Scientist: What surface does this antibody Fv cover on its target, the DUF2963 domain-containing protein from Phytoplasma?

The target, possibly one domain of the full protein, is: MTKKIMYKADDKTIDFIVEYNDKGQRIKEIDYKPDGKTIHYISEFNDKGQKIKEITYYPNGKTIHYISEFNDKGQMIKEIFYCIDGETIDCIEEFNDKGRIIKKIIYRYENKN

The starting binder is: VH: EVQLVESGGGLVQPGGSLRLSCAASGFTFSFRDMSWVRQAPGKGLEWVSVIQDSGSTHYADSVKGRFTISRHNSKNTLYLQMNSLRAEDTAVYYCARVVGSHLVWGQGTTVTVSS VL: DIVMTQSPSFLSASVGDRVTITCRASQGTSSHLAWYQQKPGKAPKLLIYAREFLESGVPSRFSGSGSGTEFTLTISSLQPEDFATYYCQQRYGLYPFTFGQGTKLEIK

Modelled complex:
């Protein structure tokens, strides 16, 4: 497994980090916000180079906002949204092959001040 | 700095063809989904097409069968081949890089379909 | 077949005013809502992504909110450089992207 850091034009600010398997195929990519320090999202790829999963973070770069899942045709099939704690599921959406929602589950979390 | 510079716009007659190009720099082009979005004079934005880093393509219904999106990764260039052009295809065409669920836009190139 | 409808389509306001623009999706909920600013002759510029998060370099007078099918862009104290057309954009699944029809904000 090999990691490679890709920099922006200033050669200082991280643009993204890519990980390769032993066959030289991209398996993971960590994309940063413009500051080059805060994670924006992490992508995972299958052995055909197709994205199968993407984890997007809240602005803090530490708690998960949503996870996107894709089929082998590059179509999104599912998204899981989290509350600000990055652990409590807010809702789940599933999609058909035309990109339309076919299932939506809303998990309500009641907070009172 | 991300830069997207479109070219190839111009005046063309209905039924004609035109190929747009977008020169990309400041990012790793081959790892990014790329899109075309258009804006008719005085109108809003309309998504046209996308090509994923895998090579998979998607099209708006209004252009499917007439437009072909393609890319040449070693040249950092995105293309839009437009065939069977109609008056309603008249617009500024923007090249865009997809970042998660939003777009980073080029400068635009104007296509006018008129007799 | 998802339609994004903005209101109002046209808004006249004075410097210093608080301005609110609304975007409604025809179905679903969208956490992928973005807001763009476009000045005449220029490409759109990202202001807000993921409903509420400010793009780097965008003034803090811009904010986004919303849930369900209804989303808002707010400019807390309008500045001369804010007179432009504003678009919402979202996606369901991965593609297509869909845009609202735009809101033109002009100086009174």
């Amino acid at each position: 497994m090999t990691k490679k850091i890709m920099y922006k034009a200033d050669d200082k600010t991280i643009d993204f980090i890519v990980e390769y398997n032993d066959k030289g195929q991209r398996i993971k990519e960590i994309d940063y916000k413009p500051d080059g320090k805060t994670i924006h999202y992490i992508s995972e790829f299958n052995d055909k180079g197709q994205k199968i999963k993407e984890i997007t973070y809240y602005p803090n770069g530490k708690t998960i906002h949503y996870i996107s899942e894709f089929n082998d045709k590059g179509q999104m099939i599912k998204e899981i949204f989290y509350c600000i704690d990055g652990e409590t599921i807010d809702c789940i959406e599933e999609f058909n092959d035309k990109g339309r929602i076919i299932k939506k589950i809303i998990y309500r979390y009641e907070n009172k001040n | 700095e991300v830069q997207l510079v479109e070219s190839g716009g111009g005046l063309v007659q209905p039924g004609g063809s035109l190929r747009l190009s977008c020169a990309a720099s400041g990012f790793t082009f081959s790892f990014r989904d790329m899109s075309w979005v258009r804006q008719a004079p005085g109108k809003g934005l309309e998504w046209v097409s996308v090509i994923q880093d895998s090579g998979s393509t998607h099209y708006a219904d209004s252009v499917k069968g007439r437009f072909t999106i393609s890319r040449h990764n070693s040249k950092n260039t995105l293309y839009l081949q437009m065939n069977s052009l109609r008056a309603e295809d008249t617009a500024v065409y923007y090249c865009a890089r997809v970042v998660g669920s939003h777009l980073v836009w080029g400068q635009g190139t104007t296509v006018t379909v008129s007799s | 077949d998802i339609v994004m409808t903005q209101s109002p389509s046209f808004l006249s306001a004075s410097v210093g005013d608080r301005v609110t623009i609304t975007c409604r999706a025809s179905q679903g909920t969208s956490s992928h809502l973005a807001w763009y600013q476009q000045k005449p002759g220029k490409a759109p510029k990202l202001l807000i992504y993921a409903r509420e998060f400010l793009e780097s370099g965008v003034p803090s007078r811009f904010s986004g909110s919303g849930s369900g099918t209804e989303f808002t862009l707010t400019i807390s104290s309008l500045q001369p450089e804010d007179f432009a057309t504003y678009y919402c954009q979202q996606r369901y699944g991965l593609y297509p992207f869909t845009f609202g029809q735009g809101t033109k904000l002009e100086i009174k």

Colleague: It covers a face of strands and adjoining loops, where aromatic side chains lie among charged ones. All structures and binding effects here are computed, not measured. Numbering runs sequentially along each chain. I mark binder residues as heavy or light; the rest belong to the target.

Scientist: What happens with heavy D53S/light S30T?

Colleague: Heavy Asp53 starts in a salt bridge with Arg26, while light Ser30 has no steady partner. The pair is predicted to be beneficial and becomes the running best. Heavy Ser53 hydrogen-bonds to Arg26, and light Thr30 remains unengaged. The pose shifts, adding contacts with Val18, Tyr41 and Glu54 but losing a salt bridge to Arg100. That resettling may explain the gain, though neither change can take sole credit.

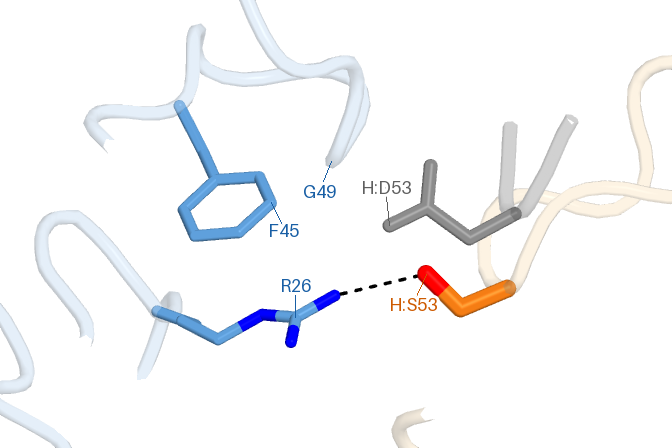
Heavy D53S, with the old side chain gray, the new one orange, and target Arg26, Phe45 and Gly49 blue. Throughout, dashed lines are the polar contacts of just the one model drawn; a bond that most other predictions lack is treated as absent in the text.

Scientist: And adding heavy S56P/G100L?

Colleague: Heavy Ser56 only grazes Gln50, and heavy Gly100 hydrogen-bonds to Tyr41 through its backbone. This is a predicted gain, so both changes carry forward. Heavy Pro56 makes no lasting contact, but heavy Leu100 lies against His40, Tyr41 and Glu54. Covering those rings where glycine offers no side chain is a plausible reason, although the changes are not separated.

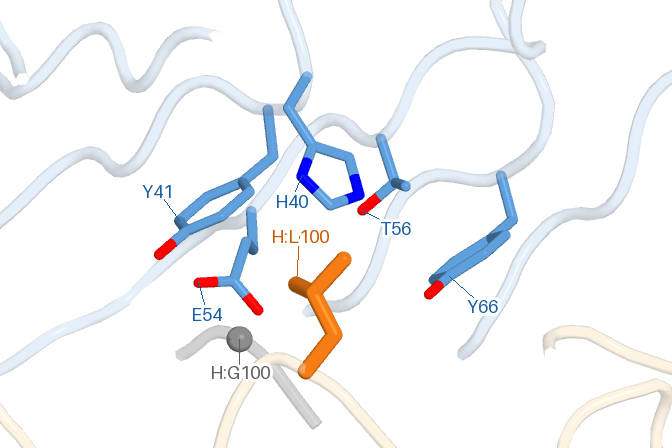
Heavy G100L beside target His40, Tyr41 and Glu54.

Scientist: How does heavy F31L/light Y92F compare?

Colleague: Heavy Phe31 rests on Phe16 and Arg26, and light Tyr92 on Arg100 and Ile101. The design is predicted to be neutral, leaving the running best in place. In a shifted pose, heavy Leu31 keeps Phe16 and hydrogen-bonds to Arg26 through its backbone, while light Phe92 moves to Phe95 and Gly99. These look like even trades.

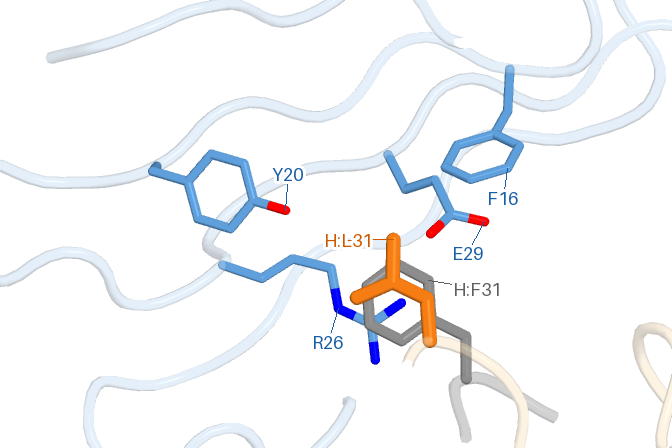
Heavy F31L with target Phe16, Tyr20 and Arg26.

Scientist: What about heavy R32Y?

Colleague: Heavy Arg32 forms salt bridges with Glu29 and Asp31, despite the like charge of Arg26 nearby. The predicted loss is large, and the change is dropped. The binder adopts a different pose, with heavy Tyr32 against Met6. Tyrosine cannot supply a positive charge to the acidic pair, which suggests that those bridges anchor the binder.

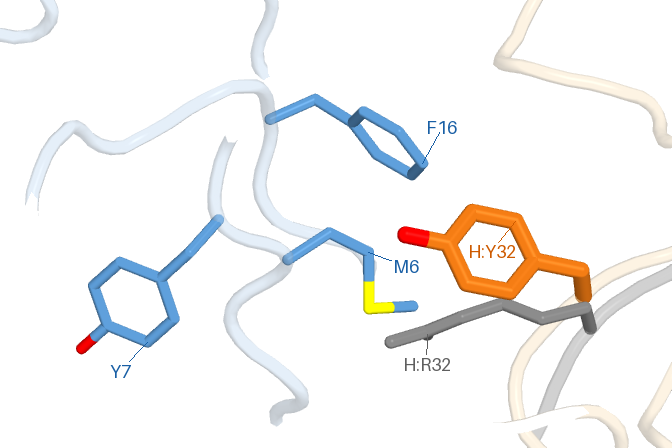
Heavy R32Y near target Met6, Tyr7 and Phe16, with the old binder laid onto the new pose.

Scientist: What does light Y92F do by itself?

Colleague: It removes the hydroxyl from the ring that meets Arg100 and Ile101. The prediction is neutral, so tyrosine stays. The pose shifts and light Phe92 settles against Phe95, Lys98 and Gly99. The hydroxyl seems dispensable, perhaps because the ring has another surface within reach.

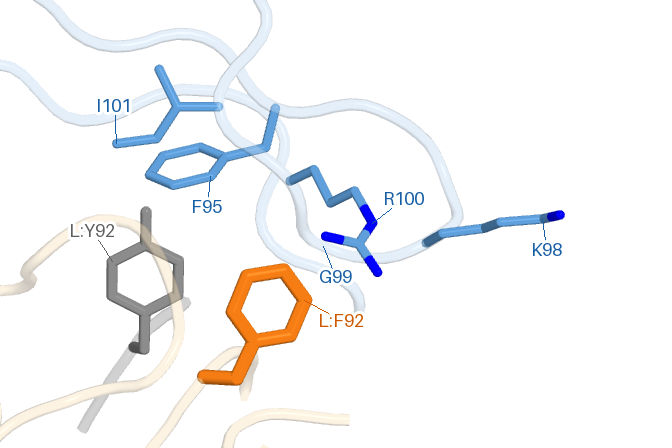
Light Y92F among target Phe95, Gly99, Arg100 and Ile101.

Scientist: Suppose the changes are heavy R32N/light Y49D.

Colleague: Heavy Arg32 pairs with Glu29 and Asp31, and light Tyr49, in the framework, hydrogen-bonds to Lys33. This design is predicted to be strongly deleterious and is set aside. No reliable pose emerges, so I cannot describe new contacts. Losing the arginine's charge again is a likely cause, but the light change may contribute.

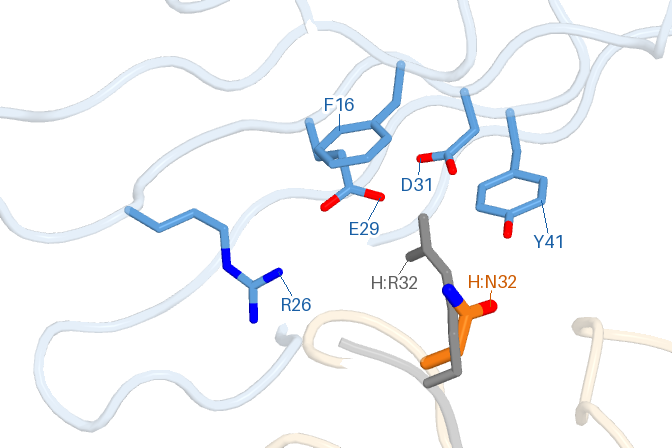
Heavy R32N with target Arg26, Glu29 and Asp31.

Scientist: How does heavy L100W/light Y49V fare?

Colleague: Heavy Leu100 covers His40, Tyr41 and Glu54, while light Tyr49 has its bond to Lys33. The result is a large predicted loss, and neither change is kept. Heavy Trp100 retains those neighbors, adds Thr56 and Tyr66, and hydrogen-bonds to Glu54. However, light Val49 loses Lys33 and the pose shifts. Either the indole's bulk or the missing bond could be responsible; touching more residues does not guarantee a better fit.

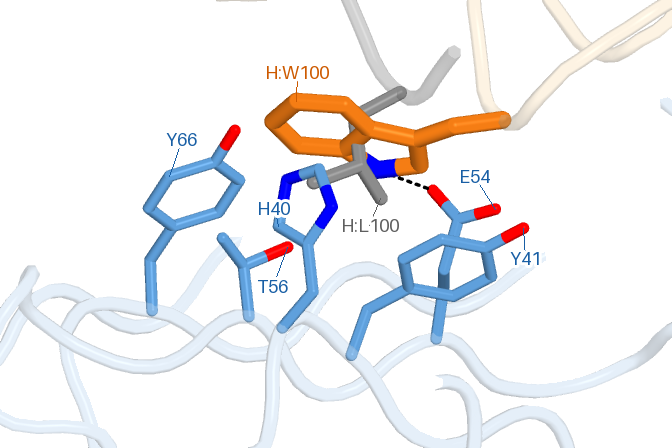
Heavy L100W with target His40, Tyr41, Glu54, Thr56 and Tyr66.

Scientist: And light T29I, in CDR-L1?

Colleague: Light Thr29 hydrogen-bonds to Lys104. Replacing it is predicted to be deleterious, so it stays. Light Ile29 finds no stable contact, probably because a hydrocarbon side chain cannot accept a hydrogen bond from lysine.

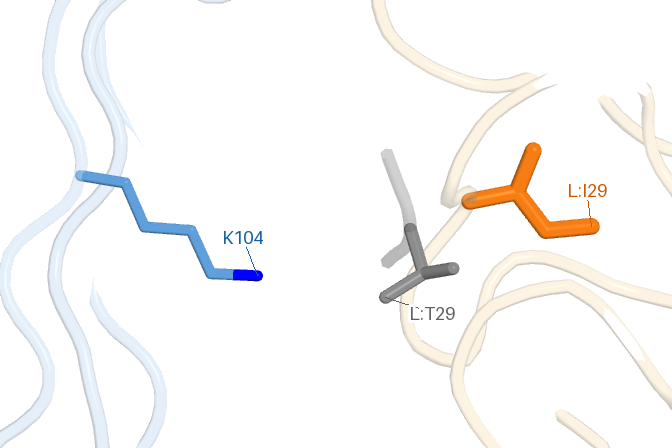
Light T29I beside target Lys104.

Scientist: What comes of light Y92V/G93T, in CDR-L3?

Colleague: Light Tyr92 leans on Arg100 and Ile101, and light Gly93 brushes Met76, Phe95 and Gly99. Together the changes give a predicted loss and are discarded. Light Val92 reaches only Gly99, while light Thr93 meets Gln75. Valine may cover too little surface, or the loop may need glycine's flexibility.

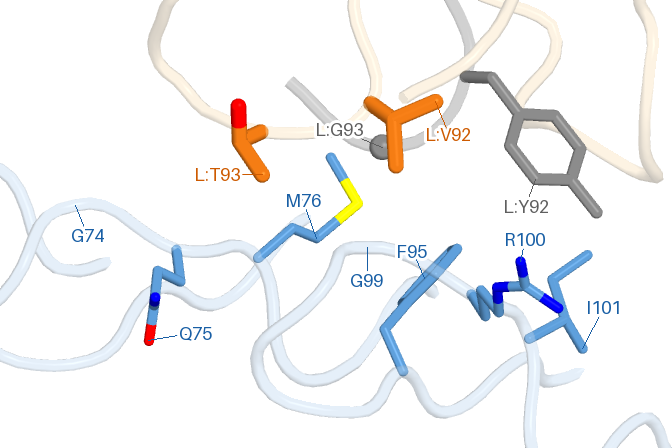
Light Y92V/G93T with target Gln75, Gly99, Arg100 and Ile101.

Scientist: What does heavy P56R do in CDR-H2?

Colleague: Heavy Pro56 has no consistent contact with the target. The change is predicted to be beneficial, giving a new running best. Heavy Arg56 lies along Lys73 and hydrogen-bonds to the backbone of Asp72 and Lys73. Its length and hydrogen-bond donors probably let it engage a loop that proline cannot.

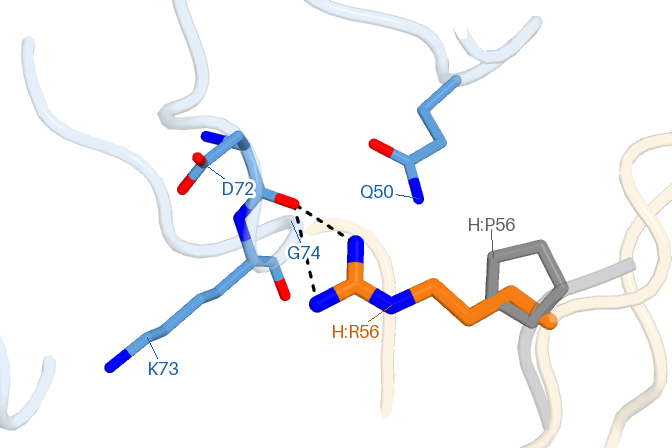
Heavy P56R near target Asp72 and Lys73, with the old binder laid onto the new pose.

Scientist: From there, what about heavy T28P/light L94G?

Colleague: Heavy Thr28 touches Phe16. Light Leu94 sits against Lys51, Phe70 and Gly74, with a backbone-to-backbone hydrogen bond to Gly74. A large predicted loss follows, and the running best stands. Heavy Pro28 still touches Phe16, whereas light Gly94 merely skims Gly74. The missing leucine packing is the more visible explanation, though proline could also strain its own loop.

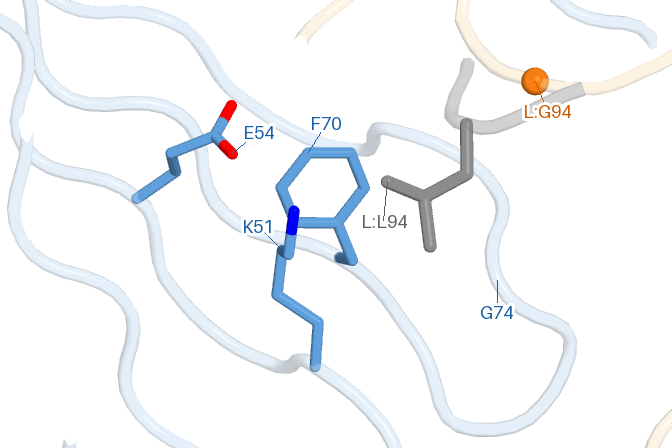
Light L94G with target Lys51, Phe70 and Gly74.

Scientist: And light L94M alone?

Colleague: This replaces the same leucine against Lys51, Phe70 and Gly74. It is predicted to be neutral and is not adopted. Light Met94 keeps only Phe70 of those partners, suggesting that hydrophobic cover for that ring is the position's main job.

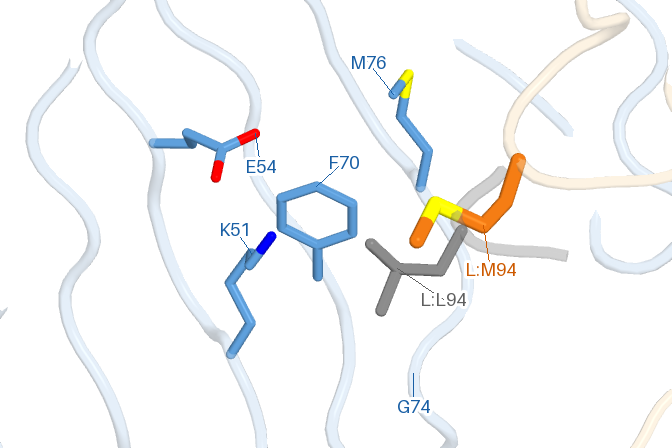
Light L94M beside target Phe70, Gly74 and Met76.

Scientist: How about light R91N/Y92V?

Colleague: In the running best, light Arg91 bridges to Glu54, close to the positive Lys51, and light Tyr92 contacts Phe95 and Gly99. The pair is predicted to be strongly deleterious, so both originals remain. Light Asn91 has no steady partner, and light Val92 scarcely reaches Met76 and Gly99. A salt bridge and ring packing disappear together, and either could account for much of the cost.

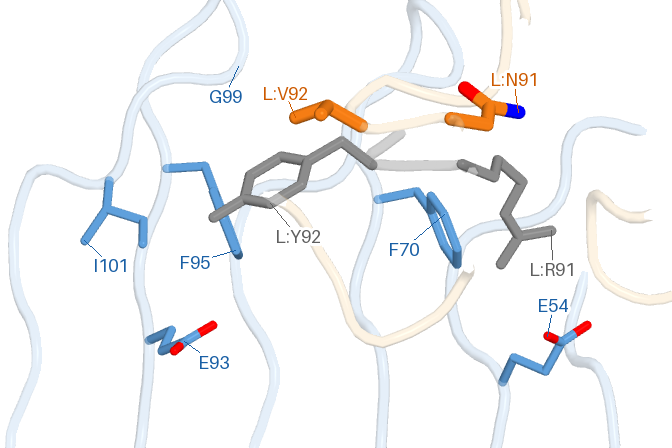
Light R91N/Y92V with target Glu54, Phe95 and Gly99.

Scientist: What is the effect of heavy R56S/light S31V?

Colleague: Heavy Arg56 holds the backbone of Asp72 and Lys73. Light Ser31 touches Tyr66 and Phe81, hydrogen-bonding to Glu79 and, through its backbone, to Tyr66. The design brings a predicted gain and becomes the running best. Heavy Ser56 only brushes Gln50 and Lys73, but light Val31 nestles against His65, Tyr66 and Phe81. The pose shifts, and light Thr30 gains a hydrogen bond to Glu93. Valine plausibly suits that aromatic patch, although its contribution is not isolated.

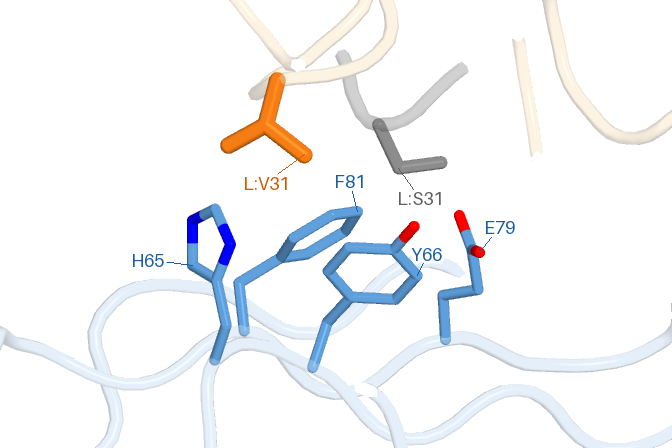
Light S31V among target His65, Tyr66, Glu79 and Phe81.

Scientist: What happens with light F53I, in CDR-L2?

Colleague: Light Phe53 spans Tyr58, Pro59 and His65. The change is predicted to be deleterious and is left behind. Light Ile53 retains only Pro59, and light Val31 also loses His65. A broad, flat ring seems to cover this patch better than a branched side chain.

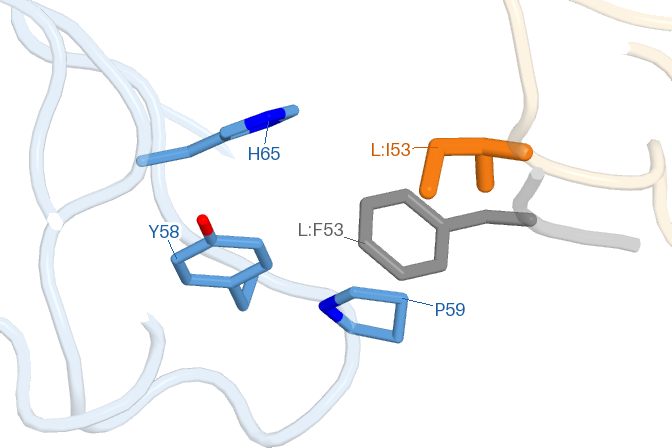
Light F53I with target Tyr58, Pro59 and His65.

Scientist: And light T30I?

Colleague: Light Thr30 now rests on Phe81 and hydrogen-bonds to Glu93. There is a predicted loss, so threonine is retained. Light Ile30 holds neither partner. The hydroxyl probably secures this residue by the carboxylate, which isoleucine cannot do.

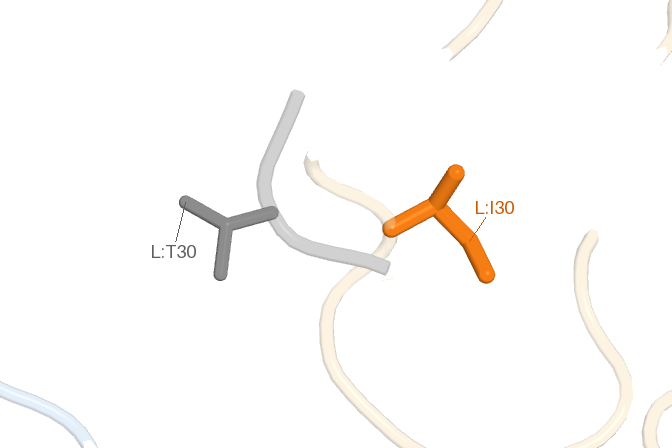
Light T30I, with the old binder laid onto the new pose and no target residue close enough to draw.

Scientist: Where does light Y92I come out?

Colleague: Light Tyr92 lies against Arg100 and Ile101 and hydrogen-bonds to the Ile101 backbone. The predicted effect is neutral, and the running best is unchanged. Light Ile92 keeps the packing against Ile101, so neither the ring nor that bond appears essential.

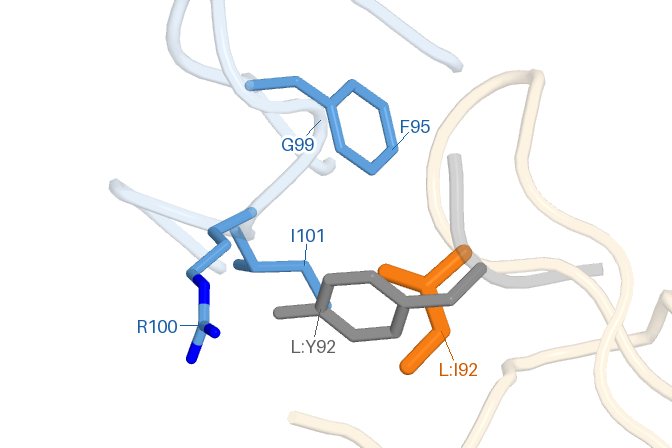
Light Y92I beside target Phe95, Arg100 and Ile101.

Scientist: What about heavy R32Y/light F53Q?

Colleague: Heavy Arg32 touches Phe16 and bridges to Glu29 and Asp31, while light Phe53 covers Tyr58, Pro59 and His65. The combination is predicted to be strongly deleterious and is rejected. In a different pose, heavy Tyr32 meets Met6 and Phe16, and light Gln53 contacts and hydrogen-bonds to His40. This echoes heavy R32Y alone, though losing the light-chain ring may add to the cost.

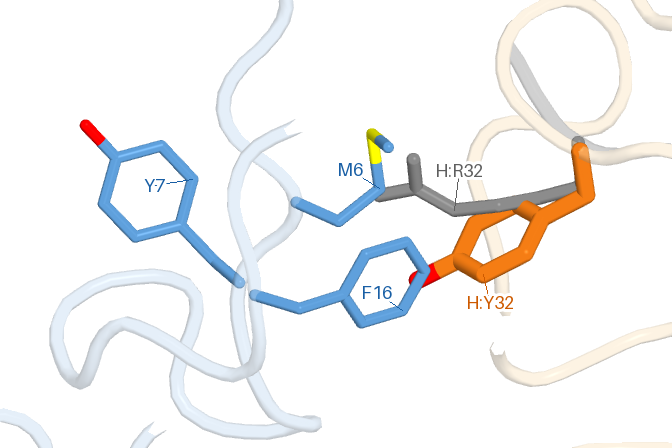
Heavy R32Y with target Met6, Tyr7 and Phe16, the old binder overlaid on the new pose.

Scientist: Which design is best overall?

Colleague: The one carrying heavy D53S/G100L and light S30T/S31V, with heavy position 56 back at serine. It shows a large predicted gain over the start, and its interface is modelled with confidence.

Its sequence is: VH: EVQLVESGGGLVQPGGSLRLSCAASGFTFSFRDMSWVRQAPGKGLEWVSVIQSSGSTHYADSVKGRFTISRHNSKNTLYLQMNSLRAEDTAVYYCARVVLSHLVWGQGTTVTVSS VL: DIVMTQSPSFLSASVGDRVTITCRASQGTTVHLAWYQQKPGKAPKLLIYAREFLESGVPSRFSGSGSGTEFTLTISSLQPEDFATYYCQQRYGLYPFTFGQGTKLEIK

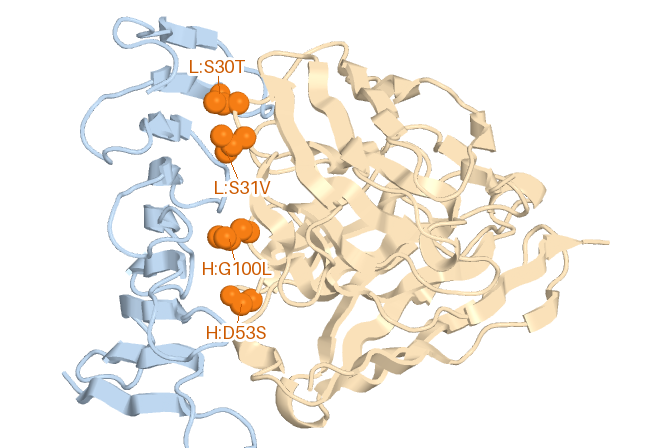
The whole final complex, with the target pale blue, the binder pale orange and side chains that differ from the start as orange spheres.

Scientist: So what does this target want from a binder?

Colleague: On the heavy chain, the predictions most clearly favor arginine at 32, facing Glu29 and Asp31. They also favor designs with a small hydrogen-bonding residue at heavy 53 by Arg26, leucine at heavy 100 over His40 and Tyr41, and valine at light 31 against Tyr66 and Phe81, though each arrives with another change. Heavy 56 is more flexible in its needs: arginine improves on proline, yet the best design has serine.

Elsewhere on the light chain, they favor threonines at 29 and 30, for Lys104 and Glu93, an aromatic ring at 53 for Tyr58, Pro59 and His65, and leucine or methionine at 94 for Phe70. Light 92 accepts tyrosine, phenylalanine or isoleucine.

They argue against removing the charge at heavy 32 and against isoleucine at light 29, 30 or 53. From paired changes only, they also caution against tryptophan at heavy 100, valine at light 92, glycine at light 94, and giving up light Tyr49 or light Arg91.